Interviewer: What is the target?

Designer: It is a VapC family toxin from a type II toxin-antitoxin system of an unclassified Moorena, possibly just one domain of the protein.

Interviewer: The target sequence is: MRSAIVIAPQNLIELWNVCTRPSKNNGLGFTLSQTKAEIDRLKRLFVFIPDTHKIYSEWEKLVTIYEVKGVKVHDARLVAFMKVHDLSHILSFNIRDFRRFGDEVIPVHPKDIFDTTE

The starting binder, a 71-residue minibinder, is: MSELERALRELAERSGDDAARFLLALLRRARTPEERRRRERFARALAEVVRIAGPNMTVMFRGPPEAFLRE

Modelled complex:
Amino acid sequence: MRSAIVIAPQNLIELWNVCTRPSKNNGLGFTLSQTKAEIDRLKRLFVFIPDTHKIYSEWEKLVTIYEVKGVKVHDARLVAFMKVHDLSHILSFNIRDFRRFGDEVIPVHPKDIFDTTE
Amino acid sequence: MSELERALRELAERSGDDAARFLLALLRRARTPEERRRRERFARALAEVVRIAGPNMTVMFRGPPEAFLRE
């Protein structure tokens, strides 16, 4: 059985945002058709797990426990998604953004994958 | 050189992005054709996310991500 790489609706929503944002605003300036094609391609490459009704209540617990404010609430929503779906590890170049959540998730930098398996 | 490797090299050169360099190294370290194919699928997916999201790329796993390199 193959291990899977999971992508959340939140990940795809943010990618849609970047795809359609004008280039002058640090976006890719894609048409909606081009953006849809990119999103569909990612859904074929990853295991996409949809949101469930449990994610919001888990998110509310996390932002309360860890005192999350401002834009970081979106990181907490992704952690809630992981808790609901039993996803333990998150791959990111910005692992510090996830360390505040303690043992709820295990942040992994891509370099640590390759360095630890040598 | 495969089209994926060429695309990753161009992305790394254009942006100076360490993510693209890591993905290229992932492909080059494969020891068997089966490992190479799994790593190519993995790298192709991540390259698409890195091209769009840059350093803000995130993906998730049920267990340690190292398992994907051995499968």

Where does it sit?

Designer: Its short strand lies between the target's segment around Val6 and the strand running from Ser88 to Ser92, while its helices cover nearby, largely hydrophobic surfaces. All structures and changes in binding here are computed, and none is measured. Mutated residues are always the binder's, and the partners they touch are the target's.

Interviewer: Round one is A19T/E66L. What do those residues touch?

Designer: Ala19, in helix 2, rests on Phe93. Glu66, in helix 4, lies against Ile113 and hydrogen-bonds to Thr116. The pair is predicted to be harmful. Thr19 keeps Phe93, and Leu66 reaches Ile113, Phe114 and Glu118, but the added packing may not repay the lost hydrogen bond.

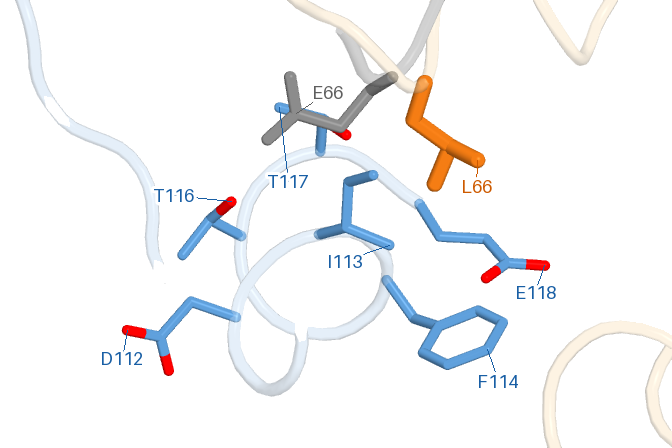
E66L near target Ile113, Phe114 and Thr116, with the old side chain gray, the new one orange and target residues blue. Throughout, dashed lines are the polar contacts of just the one model drawn; some don't hold up in repeat predictions, and the text doesn't count them.

Interviewer: What about T58F/E66A?

Designer: Thr58, in the loop before the strand, hydrogen-bonds to Asn11 and touches Ile90 and Phe98, while Glu66 has its Ile113 and Thr116 contacts. Predicted affinity is lower. Phe58 meets Asn11, Leu78 and Ile90 but not Phe98, and Ala66 only grazes Ile113. The ring may be too bulky, or the Thr116 bond may again be missed.

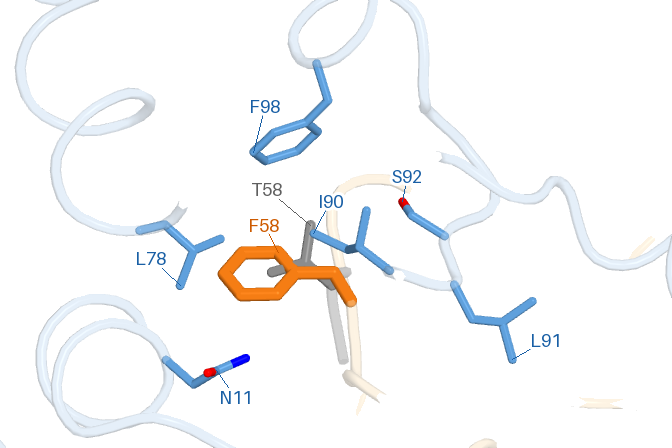
T58F among target Asn11, Leu78, Ile90 and Phe98.

Interviewer: And P65Y/E71S?

Designer: Pro65, at the start of helix 4, nestles against His89, Val108 and Ile113. The terminal Glu71 hydrogen-bonds to Ser3. Predicted binding is much weaker. Tyr65 loses His89, and Ser71 finds no lasting partner. Proline's compact, rigid ring may be what fits this corner.

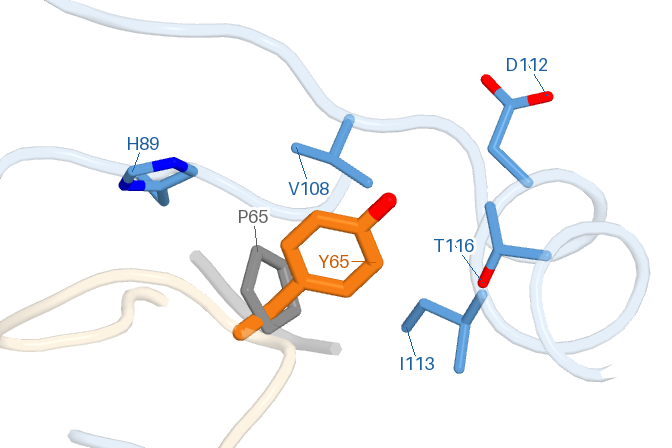
P65Y beside target His89, Val108 and Ile113.

Interviewer: How does R44K/E71K fare?

Designer: Arg44, in helix 3, sits near the similarly charged Arg41, and Glu71 holds Ser3. Together the mutations are predicted to be harmful. Lys44 hardly reaches Arg41, Lys71 has no stable contact, and the binder's Arg51 loses its salt bridge to Glu38, which may contribute.

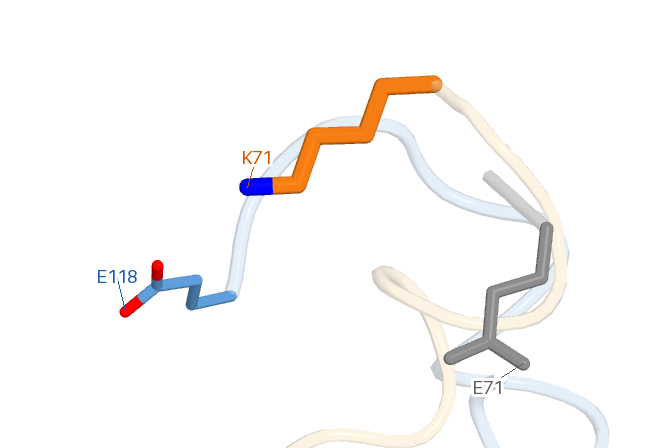
E71K with target Glu118, the old binder overlaid on the new pose.

Interviewer: What happens with A19E/F61L?

Designer: Ala19 touches Phe93. Phe61, on the strand, lies against Ile5 and Leu91 and makes backbone hydrogen bonds with Ser88 and His89. Predicted affinity is far lower. Leu61 touches His89 and Leu91 but gives up Ile5 and the Ser88 bond, while Glu19 puts a charge against Phe93. Either could suit these nonpolar surroundings poorly.

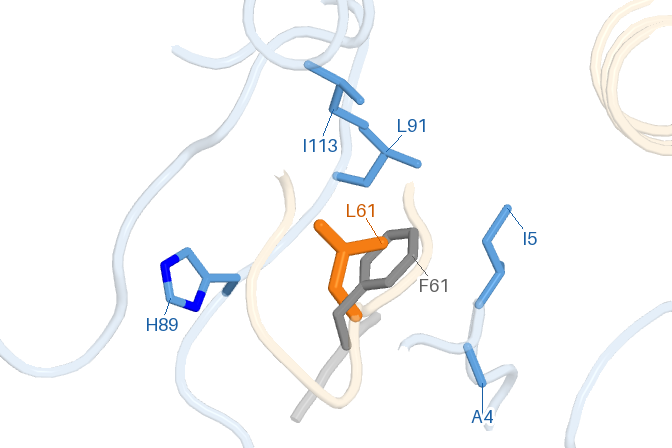
F61L with target Ile5, His89 and Leu91.

Interviewer: Next comes M60S/G63S.

Designer: Met60 pairs its backbone with Val6 and fills a pocket lined by Val6, Ile7, Ala8, Leu78, Phe81, Met82, Leu87 and Ile90. The loop residue Gly63 hydrogen-bonds through its backbone to His89. This is predicted to be very harmful. No reliable pose emerges, so new contacts are unknown. Small, polar serine would probably leave the pocket empty, though losing glycine could matter too.

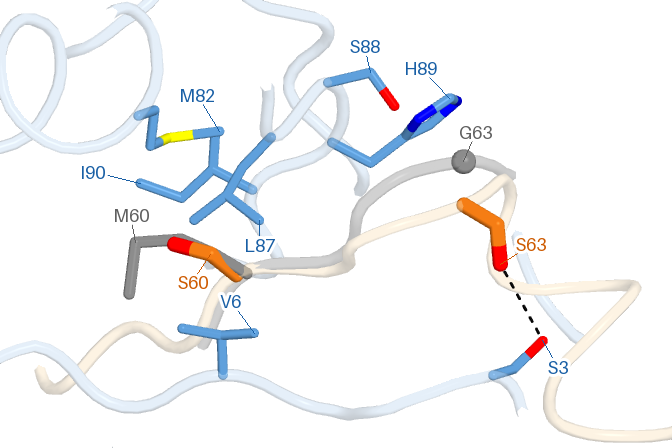
M60S/G63S near target Val6, Met82, Leu87 and His89.

Interviewer: What of A45R/I52L?

Designer: Both are in helix 3. Ala45 touches Leu45 and Phe46, and Ile52 touches Leu15, Val18, Cys19 and Leu28. Predicted binding is stronger, and this becomes the parent sequence. Arg45 lies along Ile5 and Phe46, while Leu52 trades Val18 for Glu38 and Leu42. Leucine's shape, which favors helices, or arginine's long aliphatic stem could be responsible.

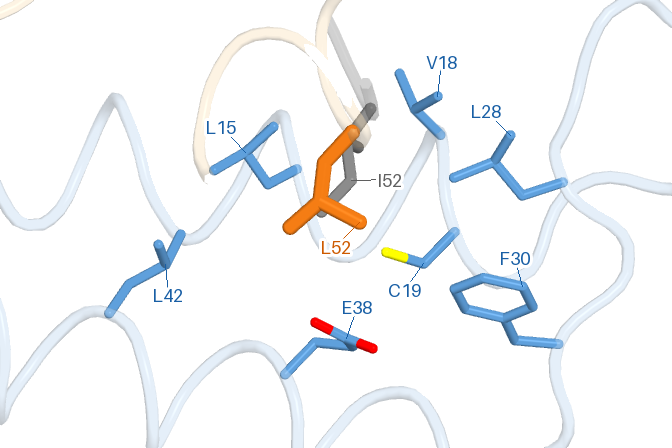
I52L among target Leu15, Cys19, Leu28, Glu38 and Leu42.

Interviewer: On that parent, what does A53N/M60D do?

Designer: Ala53, in helix 3, just brushes Leu15, and Met60 occupies its pocket. Predicted affinity is much lower. Again the pose is too uncertain to give contacts. Burying aspartate's charge among hydrophobic side chains is the likely problem.

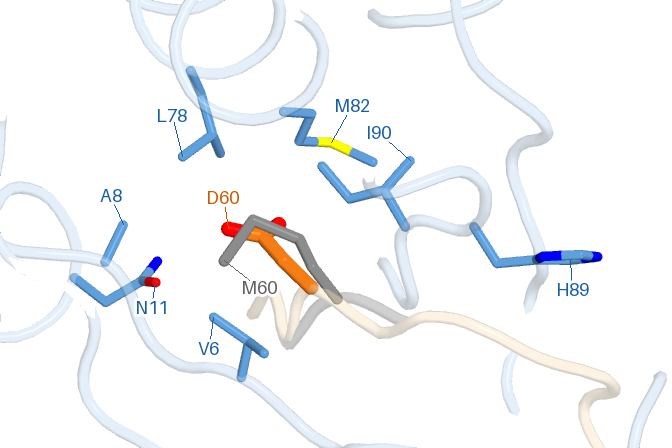
M60D near target Val6, Leu78, Met82 and Ile90.

Interviewer: And R29N/M57N?

Designer: In this parent, Arg29 of helix 2 has no steady partner, and Met57, in the loop before the strand, rests on Phe93. Binding is predicted to be far weaker. Asn29 remains unengaged, and Asn57 only skims Leu91, Ser92 and Phe93. A short polar group probably covers that aromatic surface less well than methionine.

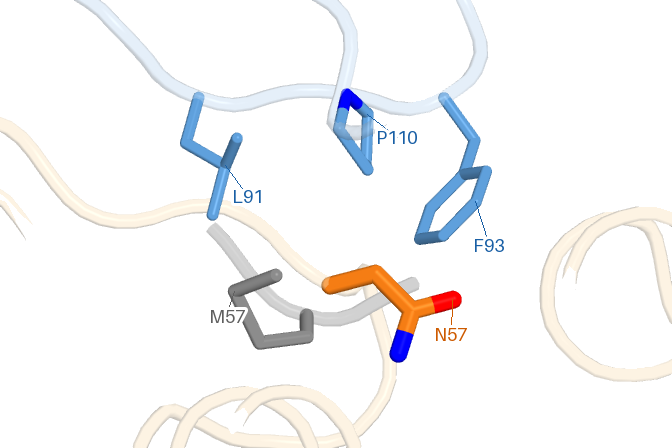
M57N beside target Leu91 and Phe93.

Interviewer: Where does F68M/E71Y lead?

Designer: Phe68, in helix 4, leans on Ser3, which Glu71 now touches only lightly. The predicted effect is harmful. Met68 shifts to Ile5, Tyr71 grazes Arg2, and the binder's Phe61 loses Ile5. Those shifts offer no clear explanation.

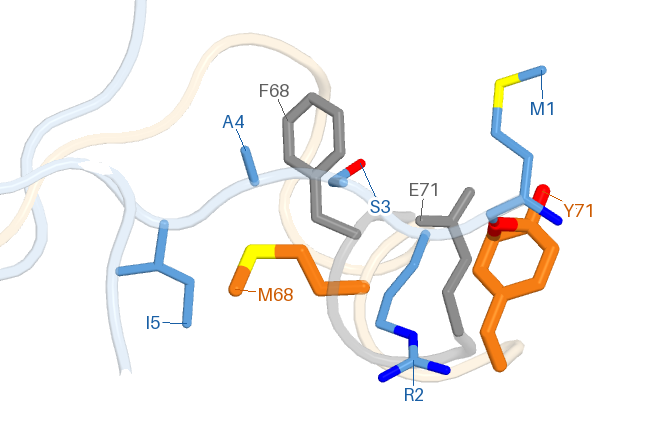
F68M/E71Y by target Arg2, Ser3 and Ile5.

Interviewer: How about G63L/P64Y?

Designer: These form the turn after the strand, with the Gly63 backbone bonded to His89 and Pro64 resting against it. Predicted affinity falls steeply. Leu63 touches Met1 and loses the bond, and Tyr64 scarcely meets His89. Glycine and proline may allow a turn that bulkier residues cannot reproduce.

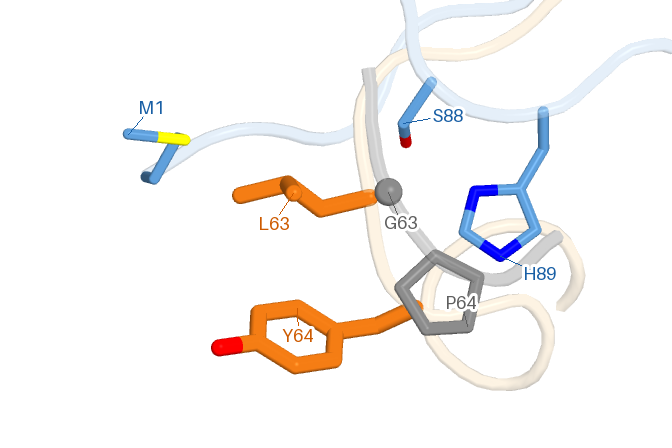
G63L/P64Y near target Met1, Ser88 and His89.

Interviewer: What does P55N/T58I bring?

Designer: In the loop before the strand, Pro55 makes a backbone hydrogen bond to Asn94, and Thr58 now touches only Ile90. The pair is predicted to be helpful and joins the parent sequence. Asn55 keeps the bond, and Ile58 reaches Leu78, Ile90 and Phe98. Isoleucine branches like threonine but is nonpolar, so it may fit where phenylalanine is too large, although Asn55 could share the credit.

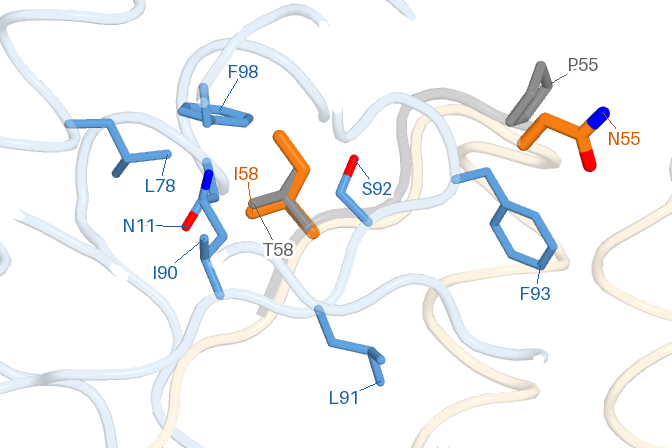
P55N/T58I with target Leu78, Ile90, Phe93 and Phe98.

Interviewer: Then V49I/E71N?

Designer: Val49, in helix 3, touches Phe46, and Glu71 is bonded to Ser3 in this parent. The mutations are predicted to be harmless but bring no gain, so the parent stays. Ile49 adds Leu42, while Asn71 lets go of Ser3. That terminal bond looks dispensable, which points more toward the accompanying mutations in earlier rounds.

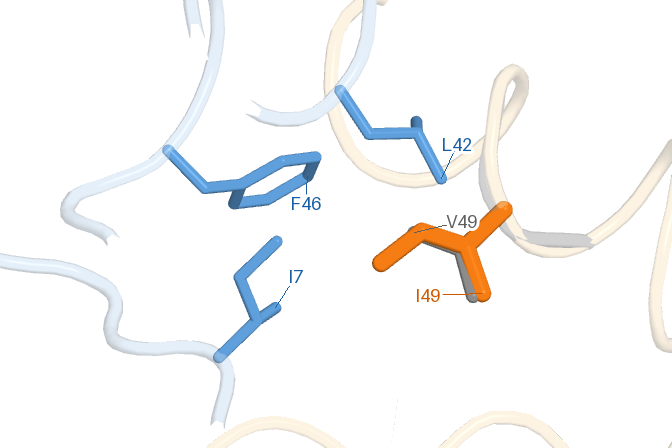
V49I beside target Leu42 and Phe46.

Interviewer: What about F42N/P65L?

Designer: Phe42, in helix 3, contacts Ile5 and Ile113, and Pro65 contacts His89, Val108 and Ile113. Predicted binding is weaker. Asn42 has no lasting contact, and Leu65 misses His89, just as tyrosine does. Both losses of packing plausibly count.

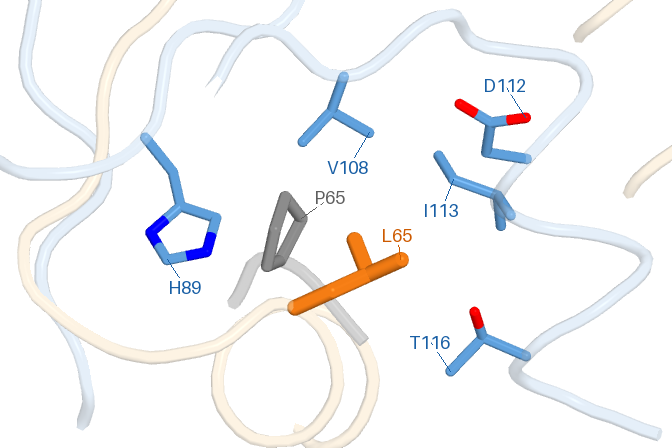
P65L near target His89, Val108 and Ile113.

Interviewer: And D18G/L46Y?

Designer: Asp18, in helix 2, is at the edge of Phe93, and Leu46, in helix 3, lies against the target's Phe46. They are predicted to be strongly harmful. Gly18 loses contact, and Tyr46 turns to Leu91. Tyrosine may crowd the interface, or glycine may destabilize its helix.

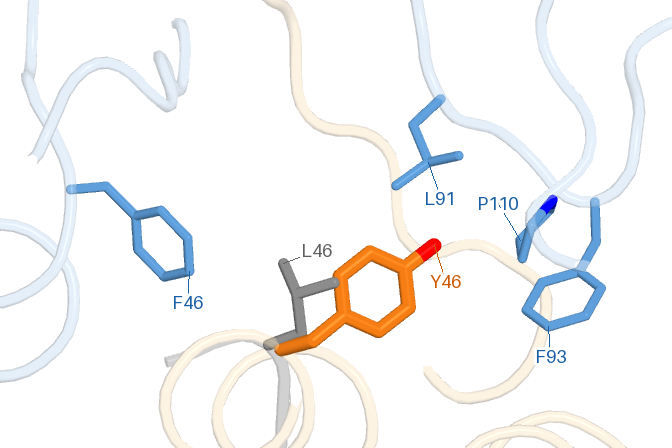
L46Y among target Phe46, Leu91 and Phe93.

Interviewer: How does L26F/L46Q compare?

Designer: Leu26, in helix 2, touches Phe114, and Leu46 touches Phe46. Predicted affinity is about the same, and the parent is kept. Phe26 retains Phe114, while Gln46 only brushes Ile5, Phe46 and Leu91. Close packing by Leu46 thus seems optional, so its loss alone is unlikely to explain the previous round.

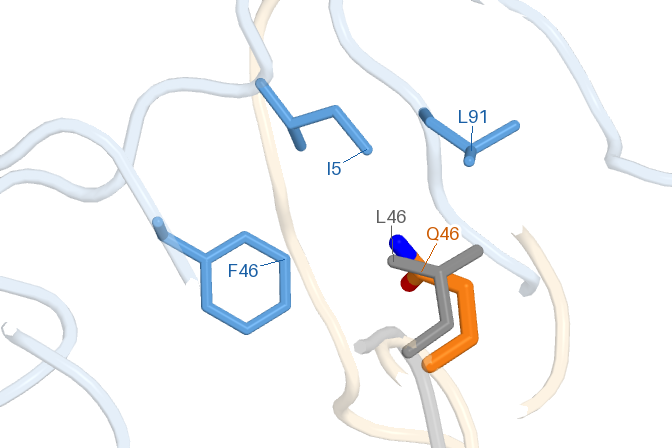
L46Q near target Ile5, Phe46 and Leu91.

Interviewer: What comes of R29I/M60I?

Designer: Arg29 now lies against Phe114, and Met60 fills its pocket. Predicted binding is essentially unchanged, so neither is carried forward. Ile29 keeps Phe114. Ile60 preserves the Val6 backbone bond and touches Val6, Leu78, Phe81, Met82 and Leu87, though not Ile7, Ala8 or Ile90. Set against serine and aspartate, this suggests the pocket needs hydrophobic bulk more than methionine itself.

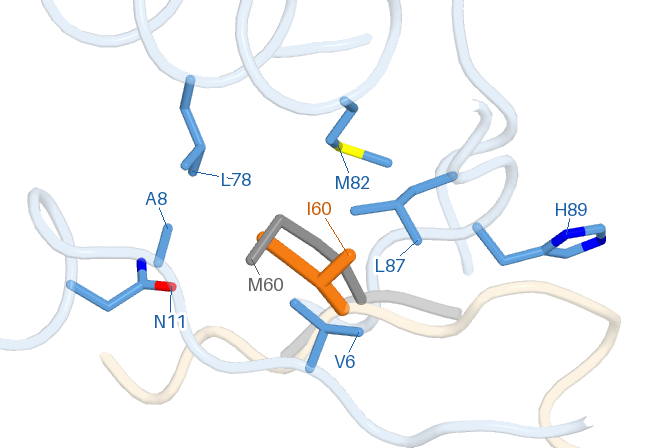
M60I among target Val6, Leu78, Met82 and Leu87.

Interviewer: Which design is best overall?

Designer: The one carrying A45R/I52L/P55N/T58I, which has a confidently modelled interface and stronger predicted binding than the start. Its sequence is: MSELERALRELAERSGDDAARFLLALLRRARTPEERRRRERFARRLAEVVRLAGNNMIVMFRGPPEAFLRE

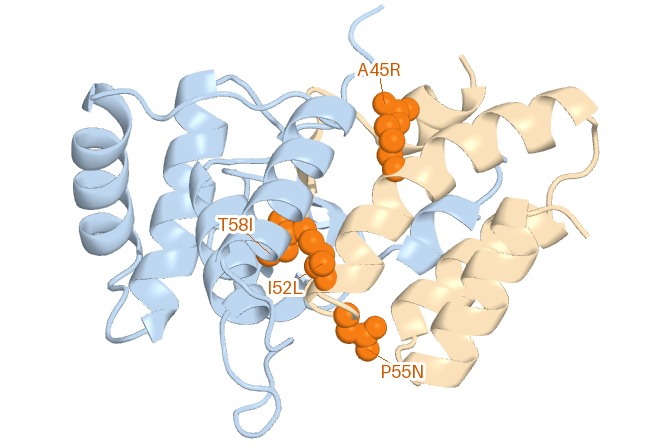
The final complex, with the target pale blue, the binder pale orange and side chains that differ from the start as orange spheres.

Interviewer: So what does this target want from a binder?

Designer: The predictions favor a strand at binder positions 59 to 61 that pairs with the target's backbone, with methionine or isoleucine at 60 and phenylalanine at 61. Before it, they favor hydrophobic Met57 on the target's Phe93 and Ile58 by its Leu78, Ile90 and Phe98. After it, they favor Gly63, Pro64 and Pro65 around the target's His89, followed by Glu66. In helix 3, they favor Phe42 and Leu52 on nonpolar patches, with Arg45 alongside. Binder positions 26, 49 and 71 look more forgiving.

They disfavor small polar or charged residues at 60, asparagine at 42 or 57, larger residues at 19, and bulky replacements in the turn. Since every mutation comes paired with another, these preferences for individual positions remain inferences.